# Fitting a minibinder to the charged face of an Rrf2 regulator

How does a small protein grip a surface with so little grease on it? This site, on an Rrf2 family transcriptional regulator from Gemmatimonadota, mixes lysines and arginines with polar groups, small alanines and a glycine-rich loop. Burying charged and polar atoms costs them their water, so a binder has to offer something in return.

All structures and binding effects here are computed, and none has been measured.

Target: MSRTAEHAVRALLYLAVNGPESVKASTIARELGAPANYMSKTLHALASAGILSSRRGPTGGFRLDVDPDRLTLADIIEVVDDPAPKDMCLVGNARCSDRTPCALHGRWKKVSNRVWEPLRSTTLADLLDGAGTTTT

Starting binder: SRLRRYERYIREAVEDILPEMAEALEGGQSLEEVLDWVVDEAFNEIMYKVDDDDEELQELVERELRRRFRRRAERILRRLQ

Structure prediction before any mutation:
Amino acid sequence: MSRTAEHAVRALLYLAVNGPESVKASTIARELGAPANYMSKTLHALASAGILSSRRGPTGGFRLDVDPDRLTLADIIEVVDDPAPKDMCLVGNARCSDRTPCALHGRWKKVSNRVWEPLRSTTLADLLDGAGTTTT
Amino acid sequence: SRLRRYERYIREAVEDILPEMAEALEGGQSLEEVLDWVVDEAFNEIMYKVDDDDEELQELVERELRRRFRRRAERILRRLQ
């Protein structure tokens, strides 16, 4: 999982906890310790995908625009990562080439696919409950 | 000079947001509150459009945005007196 995906998940969790009011990009970046340009691109990508909505003005910013029970980690990663890291070779030596075949090459692909399956079933709401977040 | 490459982005962002700033000031919102959100909004708009990792330059852009918005806001406020 990329650093961009990590920031996206953390931003979405922050917005889920601190909603329903919009939160400014600068506030999110500061609270998460993320570089401003990184956060701006991440928030705009999520908004373009319909996961967030954005608004201008004194009460403006970004807010969650989907049901956290229906947003999966796979959904988030596919929006902010391109390509998904699940297809990378573990040894990094070959780009899944037959020139240096080994048993690890094929086995890594199977393991990667099995890791991806839980991402399709884990929702943002699950992360909120699993993090021990107290209800406000 | 380093800001020269950002001049068009800064100018466009300020002009784009200026009507909303004017409306907020005319509506009685405090100068500092209005500056905070217009600067943030313009900065985010610029950062979305550029591929620039230079944090020092990003800080200079944010300071220049605040300086320009404050100048425009003070002009508006004088007119309202």

Each candidate alters the working design, the best binder so far. Changes always refer to binder residues.

## Helix 2 and the loop that follows

The first candidate makes V50I in the loop, where Val50 forms a backbone hydrogen bond with target Lys41. It scores about level with the working design and is not kept. Ile50 only grazes target Asn37 and Lys41, so its extra carbon seems to find little to do.

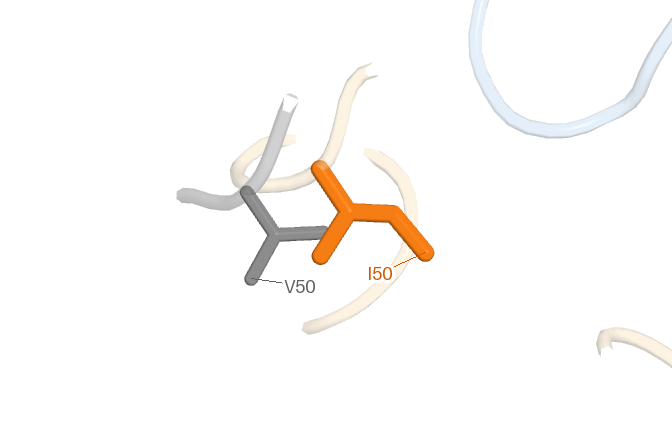
V50I, with no target residue near enough to draw; close-ups show old side chains in gray, new ones in orange and target residues in blue. Throughout, dashed lines are the polar contacts of just the one model drawn; the text counts only contacts that most of the models share.

D40L replaces a helix 2 aspartate that rests against target Lys24 and hydrogen-bonds to Ser26. It is predicted to impair binding, and no reliable pose emerges. Leucine is probably a poor match for these polar neighbors.

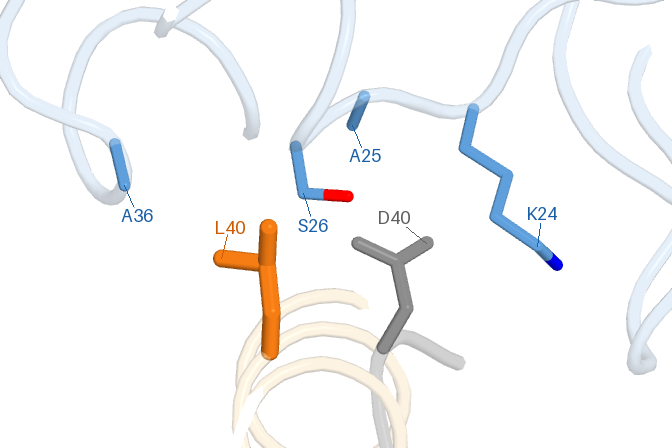
D40L beside target Lys24, Ala25, Ser26 and Ala36.

Next come E41A, V50G, D51K and D52L together. Glu41 lies against target Arg56, Val50 and Asp51 hold target Lys41 by a backbone hydrogen bond and a salt bridge, and Asp52 brushes target Asn37. The result is a predicted loss, with uncertain placement. Removing acids near a basic surface may be responsible, though no single change can be blamed.

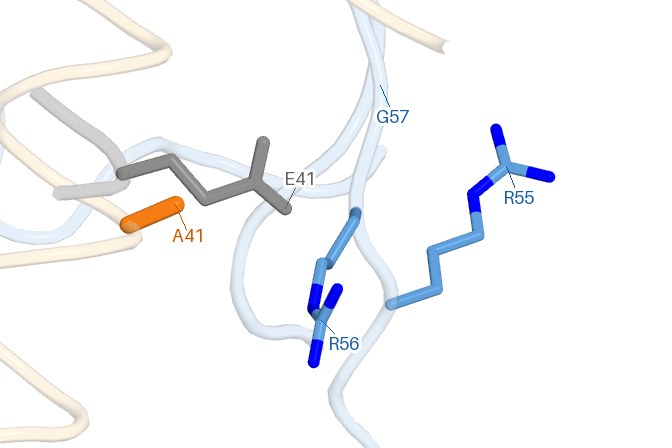
E41A near target Arg55, Arg56 and Gly57.

E41K alone reverses the charge lying against target Arg56. This candidate is inferior by the score and has no dependable pose. Repulsion between lysine and arginine is a likely cause.

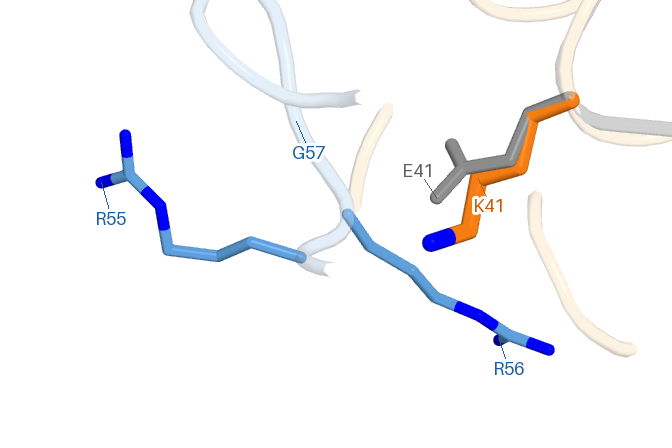
E41K, overlaid on the earlier pose, near target Arg55, Arg56 and Gly57.

N44D alters a helix 2 asparagine that touches target Ala25 and hydrogen-bonds to Ser40 and His44. It is predicted to improve binding and joins the working design. Asp44 keeps those contacts and adds a backbone hydrogen bond with target Ser40, while binder Glu20 stops packing against target Arg56. A carboxylate may accept hydrogen bonds here better than an amide of the same shape.

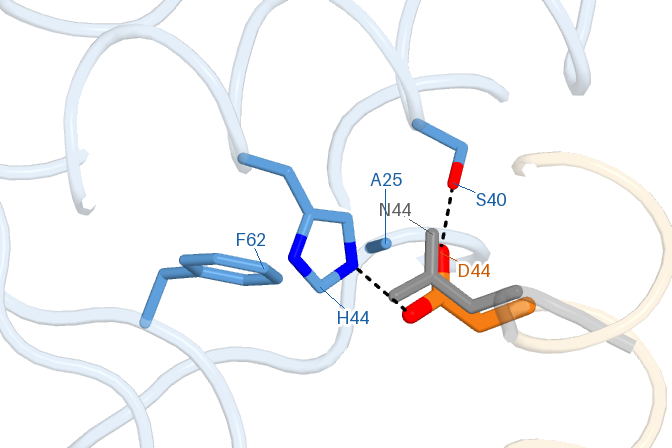
N44D among target Ala25, Ser40, His44 and Phe62.

Another candidate combines E41F, V50T and Q58K. Glu41 now has a salt bridge with target Arg56 and a hydrogen bond to the Gly57 backbone. Val50 bonds to target Lys41, and Gln58, on helix 3, to target Asn37. The combination is predicted to bind more tightly, and all three are carried forward.

Phe41 spreads over target Arg55, Arg56, Gly57 and Gly60, plausibly because a flat ring suits exposed backbone and arginine side chains. Thr50 adds hydrogen bonds to target Asn37, Lys58 keeps its own, and binder Met47 gains backbone bonds with target Asn37 and Lys41. The credit cannot be divided.

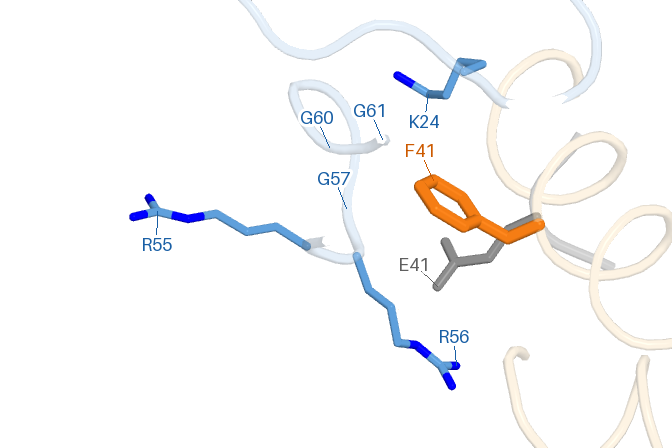
E41F with target Lys24, Arg55, Arg56, Gly57, Gly60 and Gly61.

## Around target Asn37 and Arg56

D16G, T50D and E55Q alter a helix 1 salt bridge to target Arg56, the threonine bonded to target Asn37 and Lys41, and a glutamate skimming target Pro35. The candidate scores far below the working design. Gly16 hardly reaches the arginine, Asp50 holds only the asparagine, and Gln55 stays peripheral. Binder Asp52 gains a backbone bond to target Asn37, but Met47 and Lys58 lose their hydrogen bonds, suggesting a disturbed polar network.

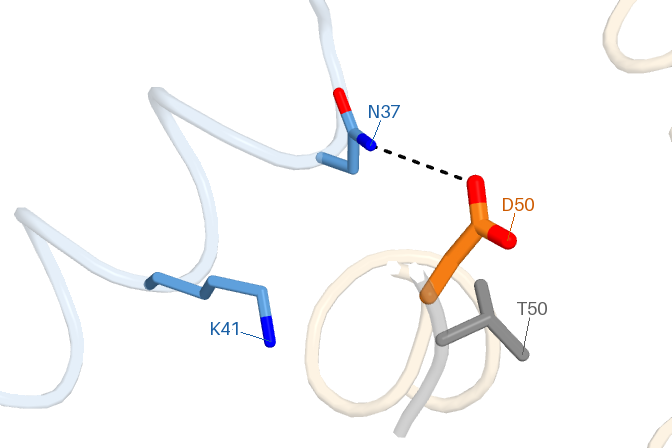
T50D beside target Asn37 and Lys41.

I17M, E20H and M47I arrive together. Ile17 grazes target Arg56, Glu20 forms a salt bridge with it, and Met47 lies across target Ala36 and Asn37. A large predicted loss follows, without a trustworthy pose. Either the missing acid or the branched residue at 47 could contribute.

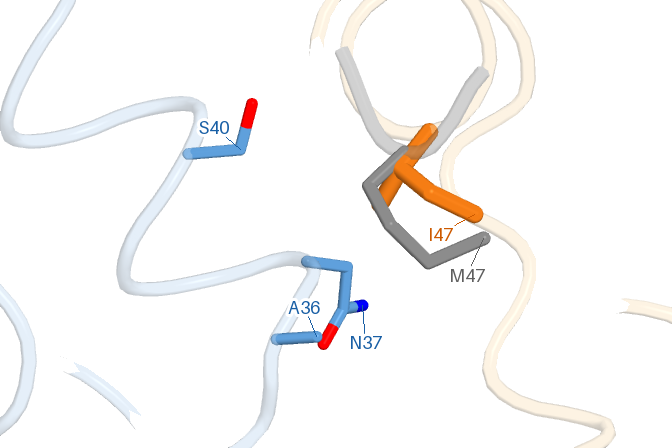
M47I near target Ala36, Asn37 and Ser40.

D40Y, M47R, T50Y and D51H change the contacts with target Lys24 and Ser26 (Asp40), Ala36 (Met47), and Asn37 and Lys41 (Met47, Thr50 and, faintly, Asp51). This binder is predicted to bind far more weakly and cannot be placed reliably. Added bulk and a more positive charge may both matter.

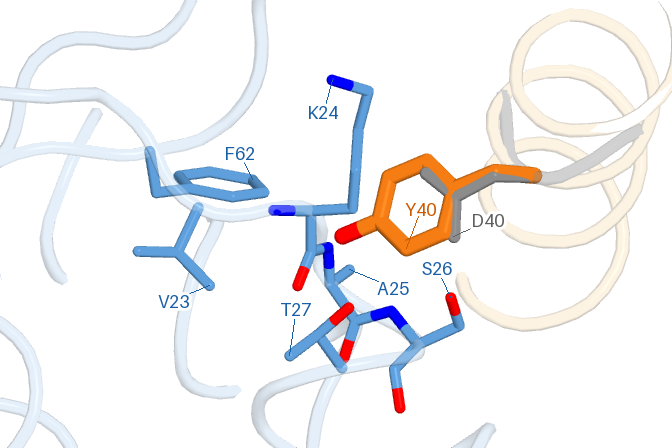
D40Y, overlaid on the earlier pose, near target Lys24, Ala25, Ser26 and Thr27.

M47F changes only the methionine covering target Ala36 and Asn37. It is far inferior by the score, with no convincing pose. Both residues are hydrophobic, so shape probably matters: methionine can bend where a ring cannot.

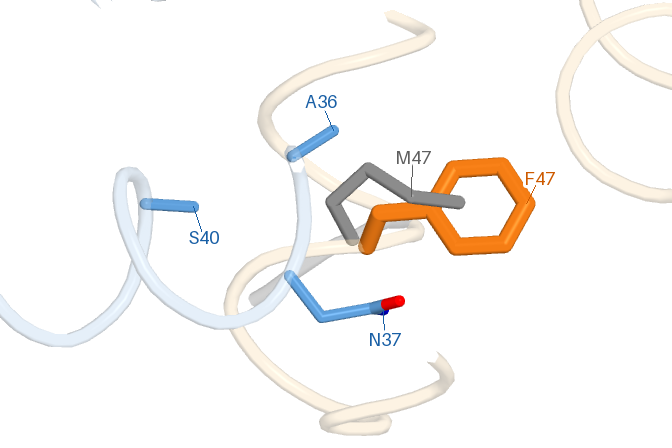
M47F, overlaid on the earlier pose, near target Ala36, Asn37 and Ser40.

## Aromatic contacts and the surrounding helices

Y48E swaps a helix 2 tyrosine that leans on target Lys41 and His44, with a backbone bond to the lysine. It is predicted to impair binding severely and leaves the pose unresolved. An acid looks attractive beside lysine, but apparently cannot replace the ring's broad packing surface.

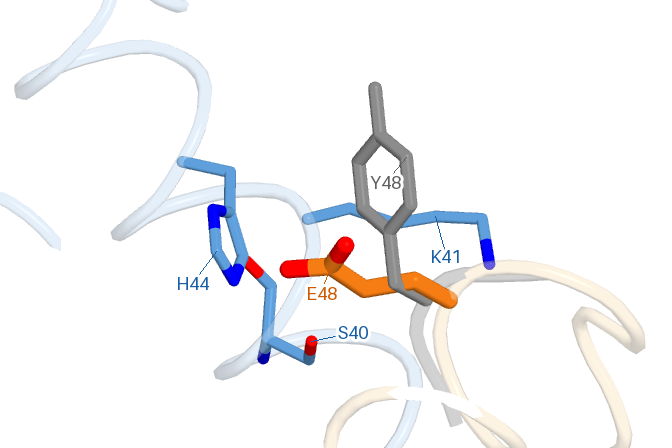
Y48E, overlaid on the earlier pose, beside target Ser40, Lys41 and His44.

P19D in helix 1 comes with L57I, E62L and F69L in helix 3, all at positions without steady target contact. The set is a predicted gain and enters the working design. The new residues also stay off the target, while binder Asp16 loses its salt bridge to target Arg56 and Asp40 its hydrogen bond to target Ser26. Contacts do not explain the gain, though removing a helical proline might steady the fold.

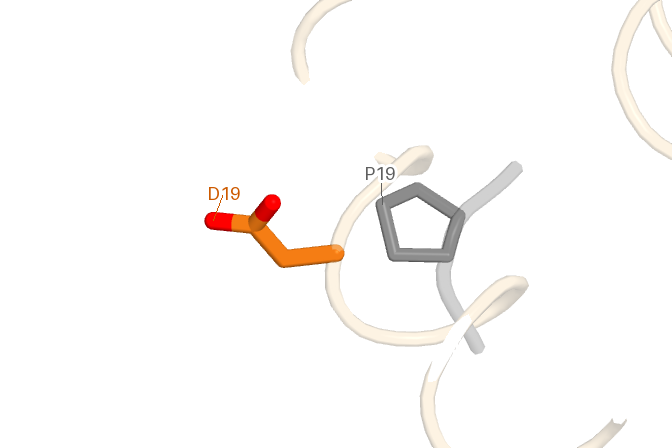
P19D, with no target residue near enough to draw.

W37F, F41Q and T50Q replace the tryptophan on target Gly57 and Pro58, the phenylalanine over target Lys24, Arg55, Arg56 and Gly60, and the threonine bonded to target Asn37 and Lys41. The candidate scores far below the working design and lacks a credible pose. Reduced aromatic cover of the target loop is one possible reason.

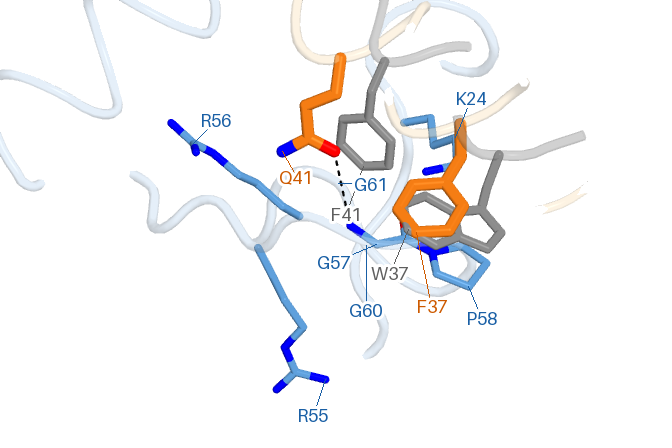
F41Q and W37F near target Lys24 and the stretch from Arg55 to Gly61.

I17E, W37L, T50S and D52Y also alter Trp37 and Thr50, along with Ile17, now resting on target Arg56, and Asp52, which skims target Pro35 and Asn37. Predicted binding is much weaker, and the placement is uncertain. Leucine may cover target Pro58 poorly, but the other changes cloud that reading.

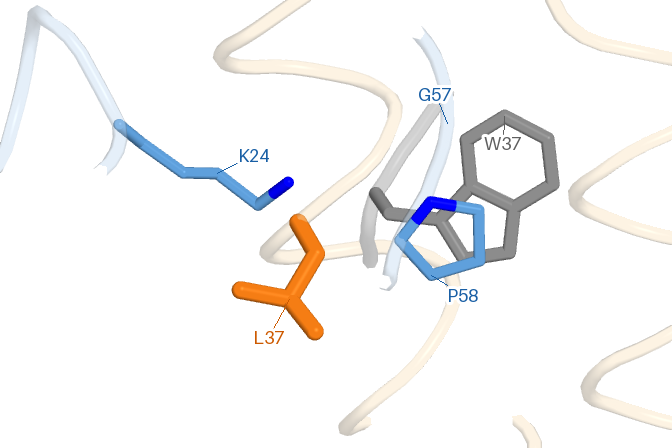
W37L near target Lys24, Gly57 and Pro58.

## The middle of helix 2

M47T shortens the side chain lying on target Ala36 and Asn37. It brings a large predicted loss. Thr47 touches both, plus target Ser40, but lacks the backbone bonds to target Asn37 and Lys41. Binder Asp44 leaves target Ala25 and Tyr48 leaves target Ser40, although Asp16 and Asp40 regain their earlier bonds. With both threonine and phenylalanine scoring poorly, methionine's long, flexible chain seems to help seat this helix.

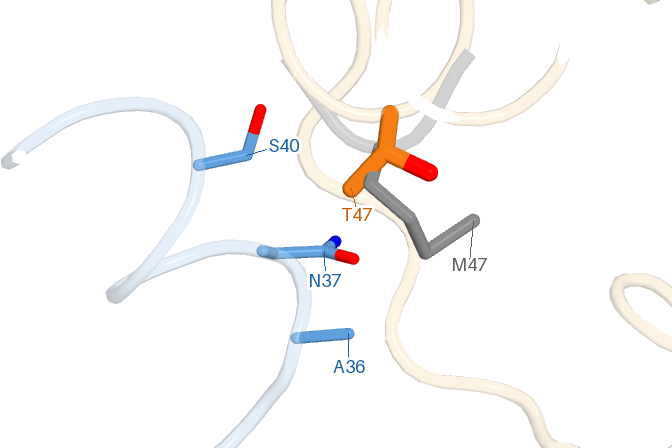
M47T beside target Ala36, Asn37 and Ser40.

D40K, F41L, M47I and Y48H span the helix, altering contacts with target Lys24 (Asp40), Arg56 and its neighbors (Phe41), Ala36 and Asn37 (Met47), and Ser40, Lys41 and His44 (Tyr48). The candidate is far inferior by the score, with no settled pose. Lysine facing lysine and altered packing are both plausible causes.

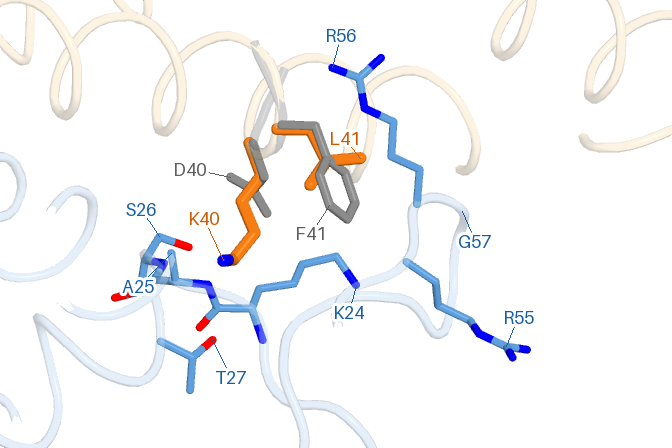
F41L and D40K, overlaid on the earlier pose, near target Lys24, Ser26, Arg56 and Gly57.

Q29E, F41D and K58Q change a loop glutamine grazing target Pro58, the ring over target Arg56, and the lysine bonded to target Asn37. They are predicted to impair binding. Glu29 and Gln58 preserve the old contacts, and Asp41 forms a salt bridge with target Lys24, touches Arg56 and bonds to the Gly57 backbone. Yet it no longer covers target Arg55 or Gly60, and binder Met47 and Tyr48 each give up some contact. The new polar bonds may not repay the lost packing.

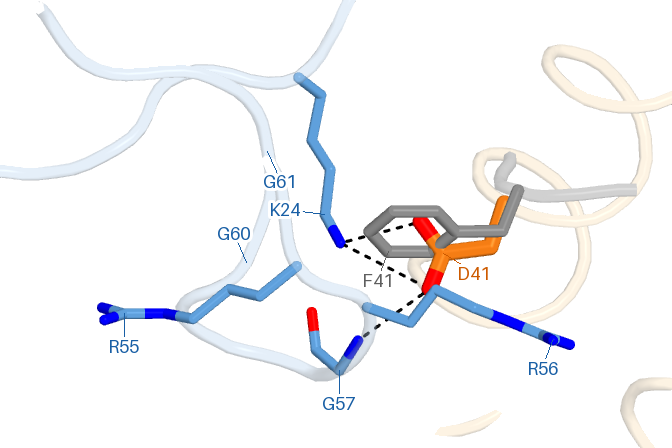
F41D with target Lys24, Arg55, Arg56, Gly57, Gly60 and Gly61.

## What this target wants

The best design carries P19D, E41F, N44D, V50T, L57I, Q58K, E62L and F69L. It scores far above the start, with a confidently modelled interface.

Final binder: SRLRRYERYIREAVEDILDEMAEALEGGQSLEEVLDWVVDFAFDEIMYKTDDDDEEIKELVLRELRRRLRRRAERILRRLQ

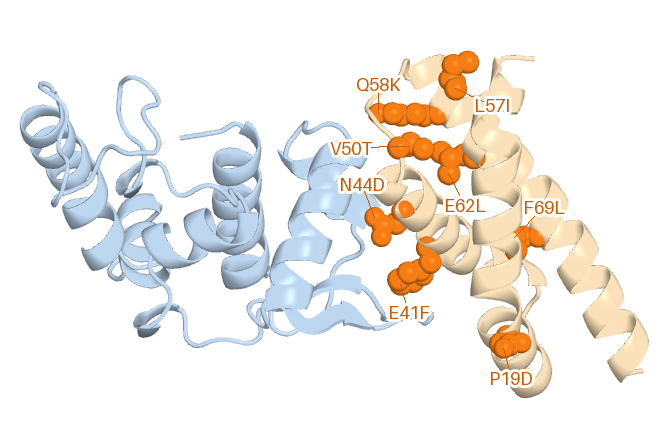
The final complex, with the target pale blue, the binder pale orange and side chains that differ from the start as orange spheres.

The predictions favor an interface carried by binder helix 2. Single changes support aspartate at 40 beside target Lys24, aspartate at 44 against target Ser40 and His44, flexible methionine at 47 over target Ala36 and Asn37, and tyrosine at 48 along target Lys41 and His44.

Combined changes give less direct support to aromatic Trp37 and Phe41 over the target's glycine-rich loop, and to Thr50 and Lys58 as hydrogen-bonding partners for target Asn37. Binder Glu20 and Glu45 supply modelled salt bridges to target Arg56.

The predictions disfavor leucine at 40, a positive charge at 41, rigid or short, branched residues at 47, and an acid at 48. Even on this basic surface, they favor keeping close packing over trading it for another charge.